Binding a DUF3347 domain-containing protein with an antibody Fv

The target is a DUF3347 domain-containing protein from Acinetobacter.

Target sequence: MKKLICVLALGLCSVSSFAAESALKAHSQQELEQKLEQSTQKHDAEMQAFLNSIDPKATQFTSQQSQHFCKITQGLINDMYAVLDQNRELLVEEDRKVTKQEFITQAVYEAPDYQSLQKMGVNCKLK

Starting VH and VL, each numbered sequentially: VH: QVHLVQSGAEVKEPGSSVTVSCKASGGTFRVYRVSWVRQAPGQGLEWMGGINTLFGSTTSAQRFQGRVTFTADESTTTVYMDLSSLRSDDTAVYYCARSDRLSYSLFILNFNSALDSWGQGTLVTVSS VL: EIVMTQSPATLSLSSGERATLSCRASRSVFRKLAWYQQKPGQAPRLLIYDASKRATGFSARFAGSGSGTEFTLTISSLQSEDSAIYYCQQSSGYPQSTFGQGTKVEIK

This is the structural model for those sequences.
């Protein structure tokens, strides 16, 4: 059965969102893990390139560098959380009700590497 | 390609401290976690901890907390492991190792990666 | 902490046979699983990363598979230079990492 609701001129409406959510659904623990890994791939390359552009002797990030780091991090958070939110039944019990803000706190704000980056001037307002 | 060269073998008394150095050349020093792994004679590999060479953040295995310190000197591209209060069961070969790649884990900003470059090892012997 | 368990402890096979080494994690490590080869008197050498990707310099005889808690290293036709101890390592449990206890592969 077809779910074509959008006309040819604008095929990027709510139906596209439902198709994307369906593509995020996993049917096993193994498939969930594969989707989480896939959700990070483009962000790995972006972050590697950004960090390699930093002066190795720098003790501070510039405002522009901080904004760039936070933009990449926000994109990664959004993609990973979208997968987790679609597959809560496959998570361990204590994680099934995790909010996006709790995910951000645990995955970024509490990480030792982020705390070191804060001392270098990074201050992400992640949502 | 990165090359890791470690300091030479050491013989230590119980209760003393040791510093093992690990100098990197080739590749890039930054954005990688340098890990330390030890191997007691006839035994398997034991992860001790590591340091993020760009951010200066460190981690250590719980069994070494309070006894191990990792530092880096960017001017010499050298990482150091200091282990204190040595005991006879600290007798081991100590390796430094790192990865050329960044890979996120489930917890973002975990830059753990497979260790594709290893130092030659440093034998530390703690006599009785 | 995540415990990595390897089996068997020792694998004694003839040249040309297929070797199968197992690694089990106490909880899911996703695909953040590496295998290392260590020969006597040498540092470990990375063999497999991300569960199934072969490191530069190893022949296609070496194959890794698995995800989650169950992982396998296969050597499709054992050669004398494959005699070594093989270790698995998880790197999923930030900030910690752990190794398995090793599987020794011997040629009869």
């Amino acid at each position: 059965m077809k779910k074509l609701i959008c006309v040819l001129a604008l095929g990027l409406c709510s139906v596209s969102s439902f198709a994307a959510e369906s593509a995020l659904k996993a049917h096993s623990q193994q498939e969930l893990e594969q989707k989480l890994e896939q959700s990070t791939q483009k962000h790995d390359a972006e972050m590697q390139a950004f960090l390699n552009s930093i002066d190795p002797k720098a003790t501070q990030f510039t405002s522009q560098q901080s904004q760039h780091f936070c933009k990449i991090t926000q994109g990664l958070i959004n993609d990973m959380y979208a997968v987790l939110d679609q597959n809560r039944e496959l998570l361990v019990e204590e994680d099934r009700k995790v909010t996006k803000q709790e995910f951000i706190t645990q995955a970024v704000y509490e990480a030792p590497d982020y705390q070191s980056l804060q001392k270098m001037g990074v201050n992400c307002k992640l949502k | 390609q990165v090359h890791l060269v470690q300091s030479g073998a050491e013989v230590k008394e119980p209760g003393s401290s040791v510093t093992v150095s690990c100098k990197a050349s080739g590749g890039t020093f930054r954005v990688y976690r340098v890990s330390w792994v030890r191997q007691a004679p006839g035994q398997g590999l034991e992860w001790m901890g590591g340091i993020n060479t760009l951010f200066g953040s460190t981690t250590s295995a719980q069994r070494f907390q309070g006894r191990v310190t990792f530092t880096a000197d960017e001017s010499t591209t050298t990482v150091y492991m200091d282990l204190s209060s040595l005991r006879s069961d600290d007798t081991a070969v100590y390796y430094c190792a790192r990865s050329d790649r960044l890979s996120y884990s489930l917890f973002i900003l975990n830059f753990n990666s497979a260790l594709d470059s290893w130092g030659q090892g440093t034998l530390v012997t703690v006599s009785s | 902490e995540i415990v990595m368990t390897q089996s068997p402890a020792t694998l004694s096979l003839s040249s040309g046979e297929r070797a199968t080494l197992s690694c089990r994690a106490s909880r899911s490590v996703f695909r953040k699983l590496a295998w290392y080869q260590q020969k006597p008197g040498q540092a470990p050498r990375l063999l497999i990363y991300d569960a199934s990707k072969r490191a530069t310099g190893f022949s296609a005889r070496f194959a890794g598979s698995g995800s989650g808690t169950e992982f396998t290293l296969t050597i499709s036709s054992l050669q004398s230079e494959d005699s070594a101890i093989y270790y698995c390592q998880q790197s999923s449990g930030y900030p910690q990492s752990t190794f398995g206890q090793g599987t020794k592969v011997e040629i009869k």

All structures and outcomes here are computed predictions, and none has been measured.

Q: Does editing VH serine 103 to histidine tighten binding relative to the starting baseline?

A: No, predicted binding is essentially unchanged, and the baseline stays. Ser103 only grazes target Asp44, and histidine finds no lasting partner. VH Ile108 and Leu109 lose some packing at no evident cost.

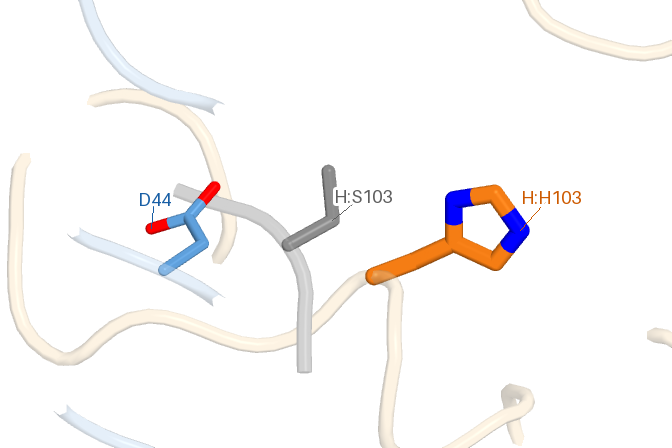
VH serine 103 (gray) to histidine (orange), with target Asp44 (blue). Here and below, any dashes link polar atoms that lie close in one sampled model; the discussion ignores those that don't recur across predictions.

Q: How does VH leucine 102 to phenylalanine stack up against the baseline?

A: Roughly level in the model, so leucine stays. Both pack against target Met47. The ring gains contact with target Asp44 but gives up packing and a backbone hydrogen bond with Gln48, apparently an even trade.

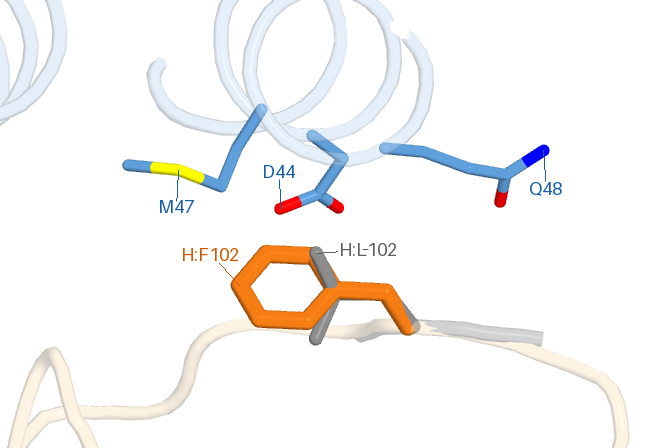
VH leucine 102 to phenylalanine, with target Asp44, Met47 and Gln48.

Q: Is VH arginine 33 to glutamate better, worse or a tie?

A: Worse, by prediction. Arg33 forms a salt bridge with target Asp113, whereas the edited design cannot be placed reliably. Reversing the charge probably turns attraction into repulsion, and arginine stays.

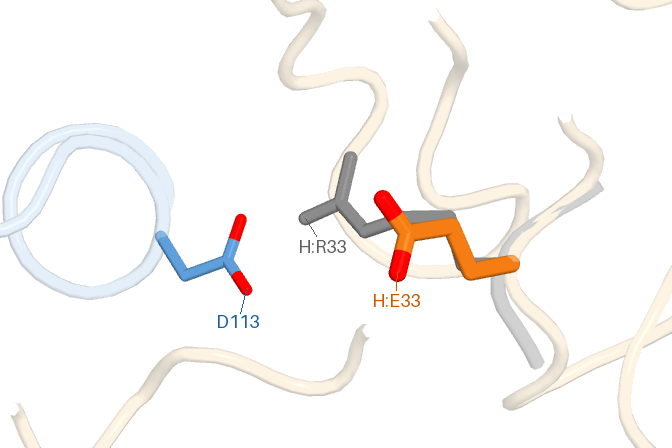
VH arginine 33 to glutamate, with target Asp113.

Q: Consider VH arginine 30 to glycine, arginine 33 to tyrosine and phenylalanine 55 to tyrosine. Together, do they raise, lower or preserve binding?

A: They lower predicted binding and are dropped. In the baseline, Arg30 hydrogen-bonds to the backbone of target Asn52, Arg33 pairs with target Asp113, and Phe55 lies against target Leu51, Asp113 and Leu117. The new pose is uncertain. Losing the salt bridge may matter, but no single edit can be blamed.

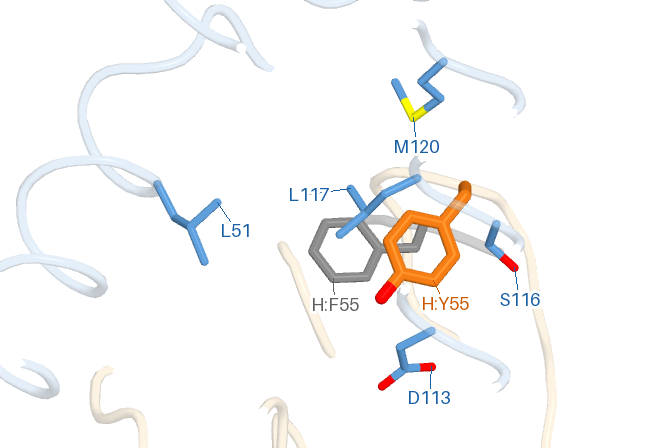
VH phenylalanine 55 to tyrosine, with target Leu51, Asp113 and Leu117.

Q: Is VH valine 31 to phenylalanine likely to hurt the interaction?

A: Yes, it is expected to hurt, so valine stays. Val31 rests against target Leu51, and with phenylalanine the model finds no dependable arrangement. The ring may be too bulky here.

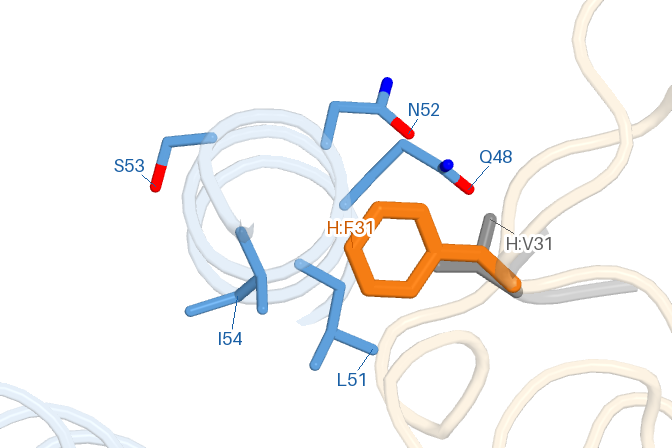
VH valine 31 to phenylalanine, overlaid on the baseline pose, with target Gln48, Leu51 and Asn52.

Q: True or false: combining VH isoleucine 108 to phenylalanine, VL arginine 31 to glycine and VL tyrosine 94 to tryptophan weakens binding.

A: False. Predicted binding becomes far stronger, and this design is the new baseline. VL Arg31 has no stable partner, while Gly31 hydrogen-bonds through its backbone to target Glu33. The larger ring of Trp94 keeps target Pro112 and adds Ala111. Phe108 keeps target Val108 but trades Leu76, Ile77, Met80, Phe103 and Ala107 for Thr73. The pose shifts and VH Leu102 loses its packing, so this design alone cannot apportion the credit.

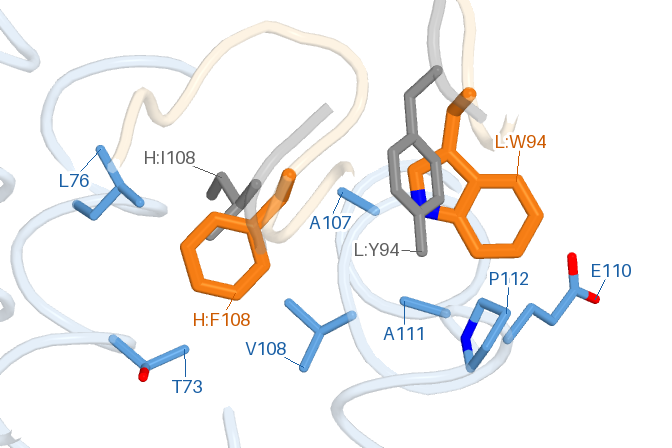
VH isoleucine 108 to phenylalanine and VL tyrosine 94 to tryptophan, with target Thr73, Val108, Ala111 and Pro112.

Q: Does a design with VH phenylalanine 55 to methionine, VL serine 28 to threonine and VL phenylalanine 30 to leucine bind more tightly than the baseline?

A: No, modelled binding is weaker, and the edits are dropped. Met55 retains target Asp113 and Leu117 but loses Leu51. Ser28's hydrogen bond to target Gln29 and Phe30's packing against target Glu33 dwindle to glancing contacts. These losses may add up.

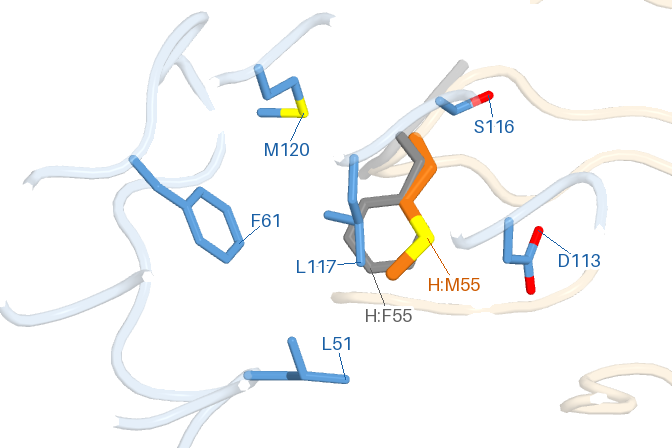
VH phenylalanine 55 to methionine, with target Leu51, Asp113 and Leu117.

Q: How does VH serine 57 to tyrosine compare with the baseline?

A: Far behind it in the prediction, so serine stays. Both touch target Pro112 and hydrogen-bond to Asp113, and tyrosine even adds packing, so the contacts do not explain the drop. The binder shifts, perhaps to make room for the ring.

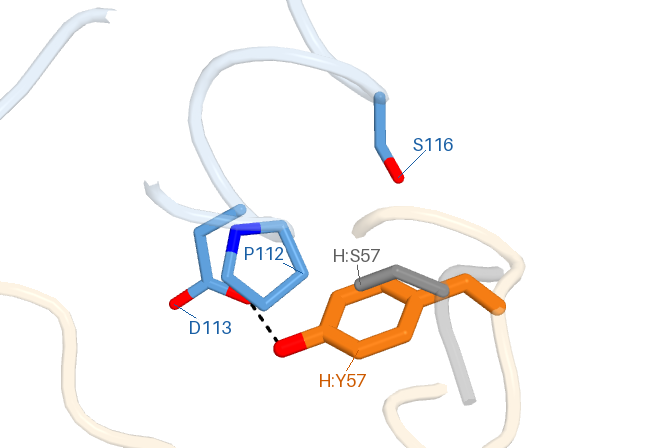
VH serine 57 to tyrosine, with target Pro112, Asp113 and Ser116.

Q: Which label fits VL glycine 31 to arginine: better, worse or tie?

A: Worse, by a large computed margin, and glycine stays. Gly31's backbone bonds to target Glu33, but restoring arginine leaves no trustworthy pose, despite the acidic surface nearby. This reversal suggests that glycine is necessary for the earlier gain.

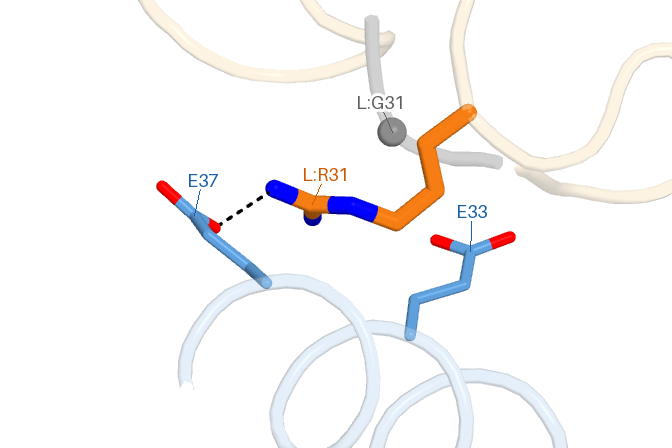
VL glycine 31 to arginine, with target Glu33 and Glu37.

Q: Consider VL glycine 31 to serine. Does it raise, lower or preserve binding?

A: It lowers predicted binding sharply and is dropped. The backbone bond to target Glu33 survives, but the pose moves, separating VH Phe108 from target Thr73, VH Phe111 from target Asp113, and VL Ser67 from target Gln30. The loop may need glycine's small size or its backbone flexibility.

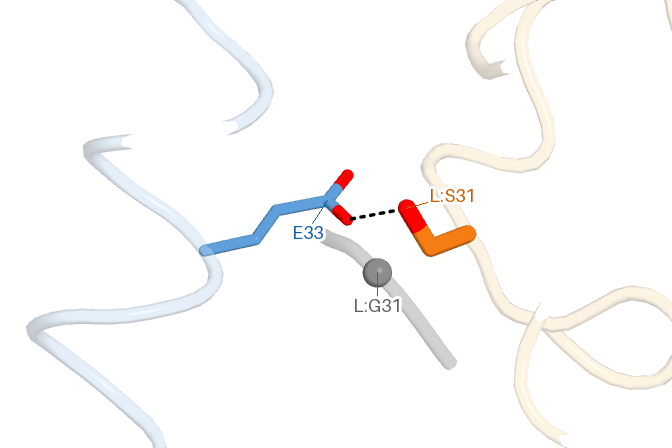
VL glycine 31 to serine, with target Glu33.

Q: Would you expect VL aspartate 50 to asparagine to hurt the interaction?

A: No, it is predicted to stay about the same, and the baseline stands. Asp50 sits near the like charge of target Glu37, which neutral asparagine merely brushes. As the pose shifts, VH Leu102 regains target Gln48 while VH Phe108 loses target Thr73 and Val108, possibly offsetting any relief from repulsion.

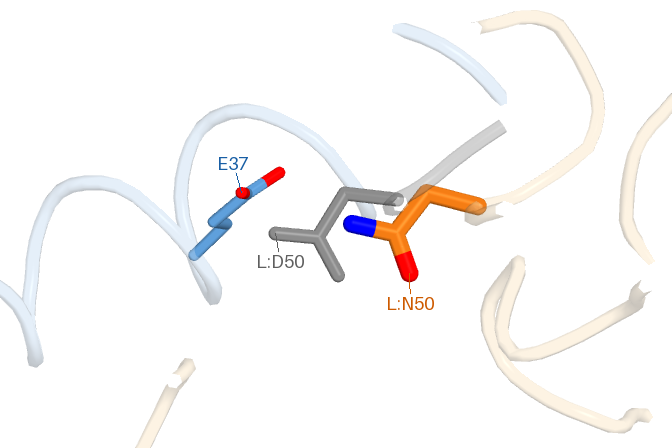
VL aspartate 50 to asparagine, with target Glu37.

Q: True or false: VH asparagine 52 to aspartate, VH phenylalanine 108 to threonine and VL aspartate 50 to leucine together weaken binding.

A: True, predicted binding is much weaker, and none is kept. No reliable pose emerges. VH Asn52 hydrogen-bonds to target Asp113, which aspartate could repel, and threonine may be too small to replace Phe108 against target Thr73 and Val108. Leu50 removes a like charge near target Glu37, but the effects cannot be separated.

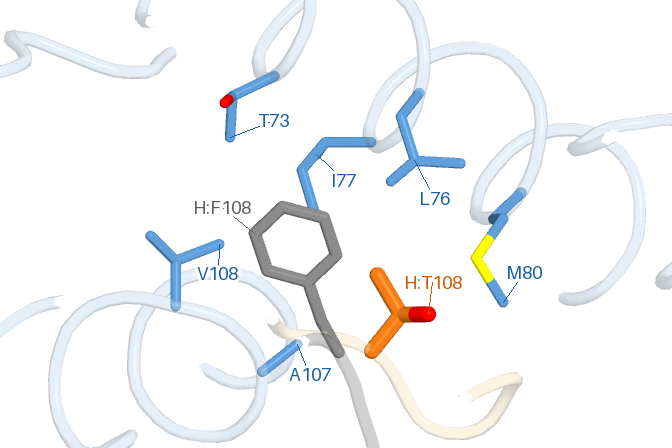
VH phenylalanine 108 to threonine, with target Thr73, Leu76 and Val108.

Q: Does VH serine 103 to aspartate give tighter binding than the baseline?

A: Yes, modelled binding is tighter, and this becomes the baseline. Serine grazes target Asp44, and aspartate puts a like charge beside it, so the local contact does not explain the gain. The benefit may come from a shifted pose in which VH Leu102 packs against target Gln48.

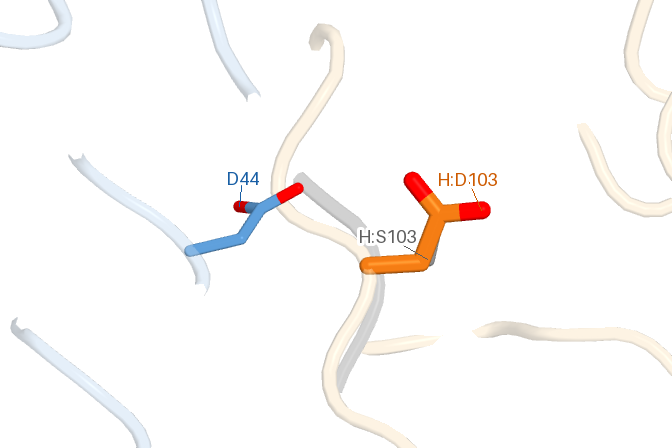
VH serine 103 to aspartate, with target Asp44.

Q: Where does VH phenylalanine 111 to methionine stand against the baseline?

A: About level in predicted binding, so phenylalanine stays. Phe111 now only skims target Asp113, and methionine makes no consistent contact, so there seems little to lose.

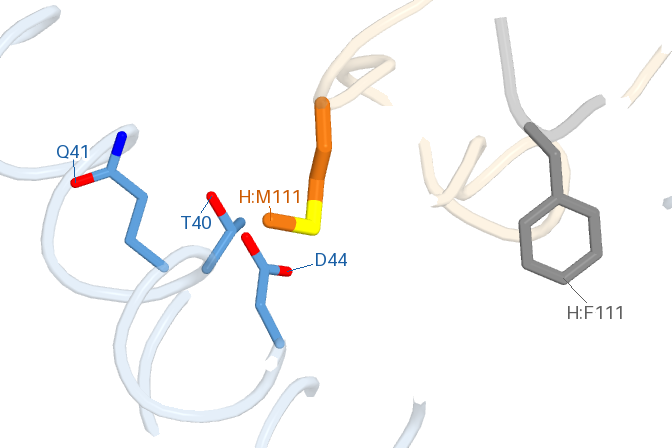
VH phenylalanine 111 to methionine, with the baseline overlaid on the new pose beside target Thr40, Gln41 and Asp44.

Q: Is VL phenylalanine 30 to tyrosine better, worse or a tie?

A: Better in the model, making it the new baseline. Phe30 touches target Leu36, whereas Tyr30 nestles against target Leu32, Leu91 and Val92 and hydrogen-bonds to Asp95 and the Val92 backbone. A ring tipped with a hydroxyl seems to suit this nonpolar patch with polar partners alongside. VH Leu54, Glu74 and Leu106 also gain packing against target Ile54, Pro56 and Leu36, respectively.

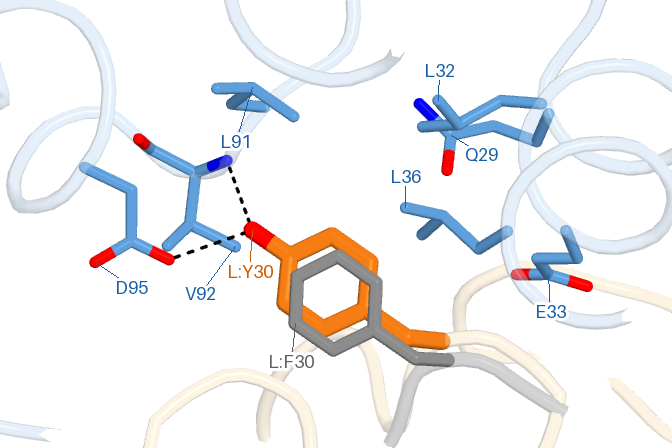
VL phenylalanine 30 to tyrosine, with target Leu32, Leu36, Leu91, Val92 and Asp95.

Q: Consider VH leucine 109 to valine, VL glycine 31 to lysine and VL tryptophan 94 to valine. Do they raise, lower or preserve binding?

A: They greatly lower computed binding and are dropped. VH position 109 moves from target Asp113 to Ala111 and Pro112, while VL position 94 loses target Pro112. Lys31 touches target Glu33 without the backbone bond, and VL Tyr30 loses some of its contacts. Replacing glycine is a plausible cause, given the earlier designs, but is not isolated here.

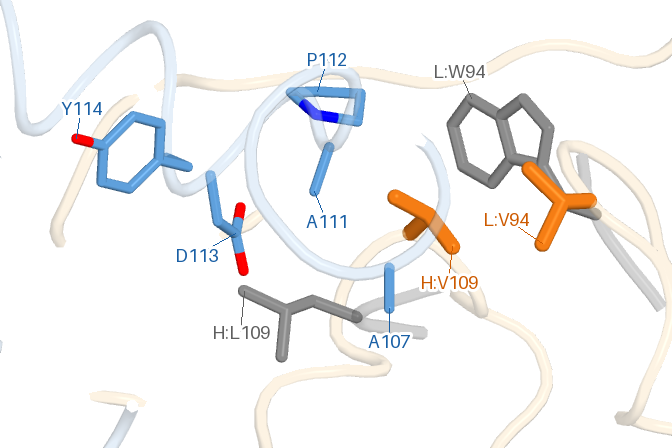
VH leucine 109 to valine and VL tryptophan 94 to valine, with target Ala111, Pro112 and Asp113.

Q: Is VH phenylalanine 107 to methionine likely to harm the interaction?

A: No, predicted binding hardly moves, and the baseline stays. Phe107 packs against target Asp95 and Phe103 and shares a backbone hydrogen bond with Ala107, while methionine only grazes Ala107. Packing is lost elsewhere too, so the contacts do not account for the tie.

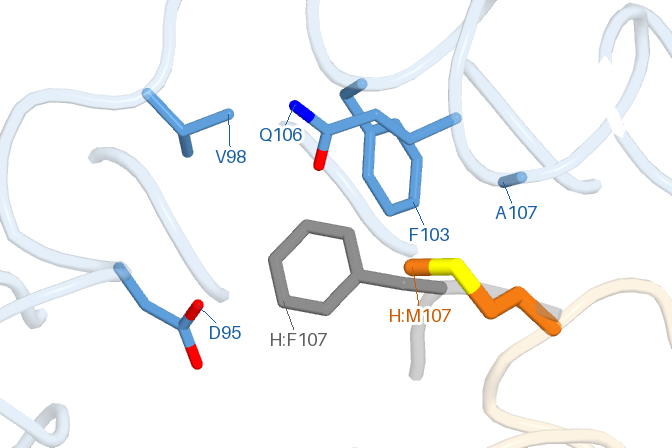
VH phenylalanine 107 to methionine, with target Asp95, Phe103 and Ala107.

The best design carries VH serine 103 to aspartate and isoleucine 108 to phenylalanine, plus VL phenylalanine 30 to tyrosine, arginine 31 to glycine and tyrosine 94 to tryptophan. It is predicted to bind far better than the start, with a confidently modelled interface.

Final sequences: VH: QVHLVQSGAEVKEPGSSVTVSCKASGGTFRVYRVSWVRQAPGQGLEWMGGINTLFGSTTSAQRFQGRVTFTADESTTTVYMDLSSLRSDDTAVYYCARSDRLDYSLFFLNFNSALDSWGQGTLVTVSS VL: EIVMTQSPATLSLSSGERATLSCRASRSVYGKLAWYQQKPGQAPRLLIYDASKRATGFSARFAGSGSGTEFTLTISSLQSEDSAIYYCQQSSGWPQSTFGQGTKVEIK

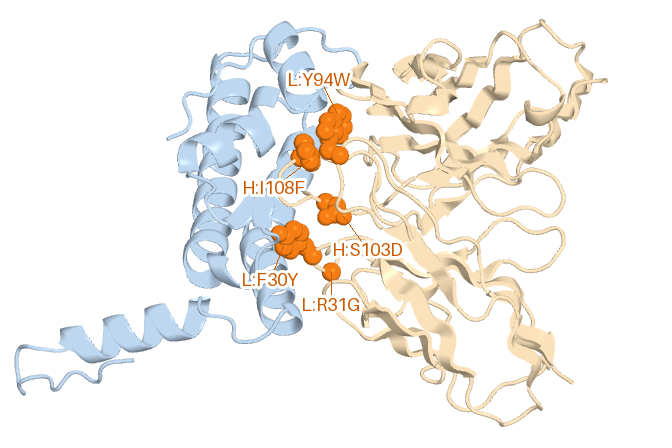
The final complex, with the target pale blue, the binder pale orange and side chains that differ from the start as orange spheres.

In VL, the predictions favor glycine at 31, with its backbone bonded to target Glu33, and tyrosine at 30, combining packing and hydrogen bonds around target Val92 and Asp95. In VH, they favor surrounding target Asp113 with positive Arg33, neutral polar Asn52 and small Ser57. Hydrophobic VH Leu54, Phe55, Leu102 and Tyr104 cover the surface that includes target Met47, Leu51, Leu76 and Leu117. Aspartate is favored at VH 103, perhaps indirectly, while VH Phe108 and VL Trp94 are supported only as part of a combination.

The predictions argue against replacing VL Gly31, even with serine, against an acid at VH 33, and against bulky rings at VH 31 or 57. They tolerate, without gain, phenylalanine at VH 102, methionine at VH 107 or 111, and asparagine at VL 50.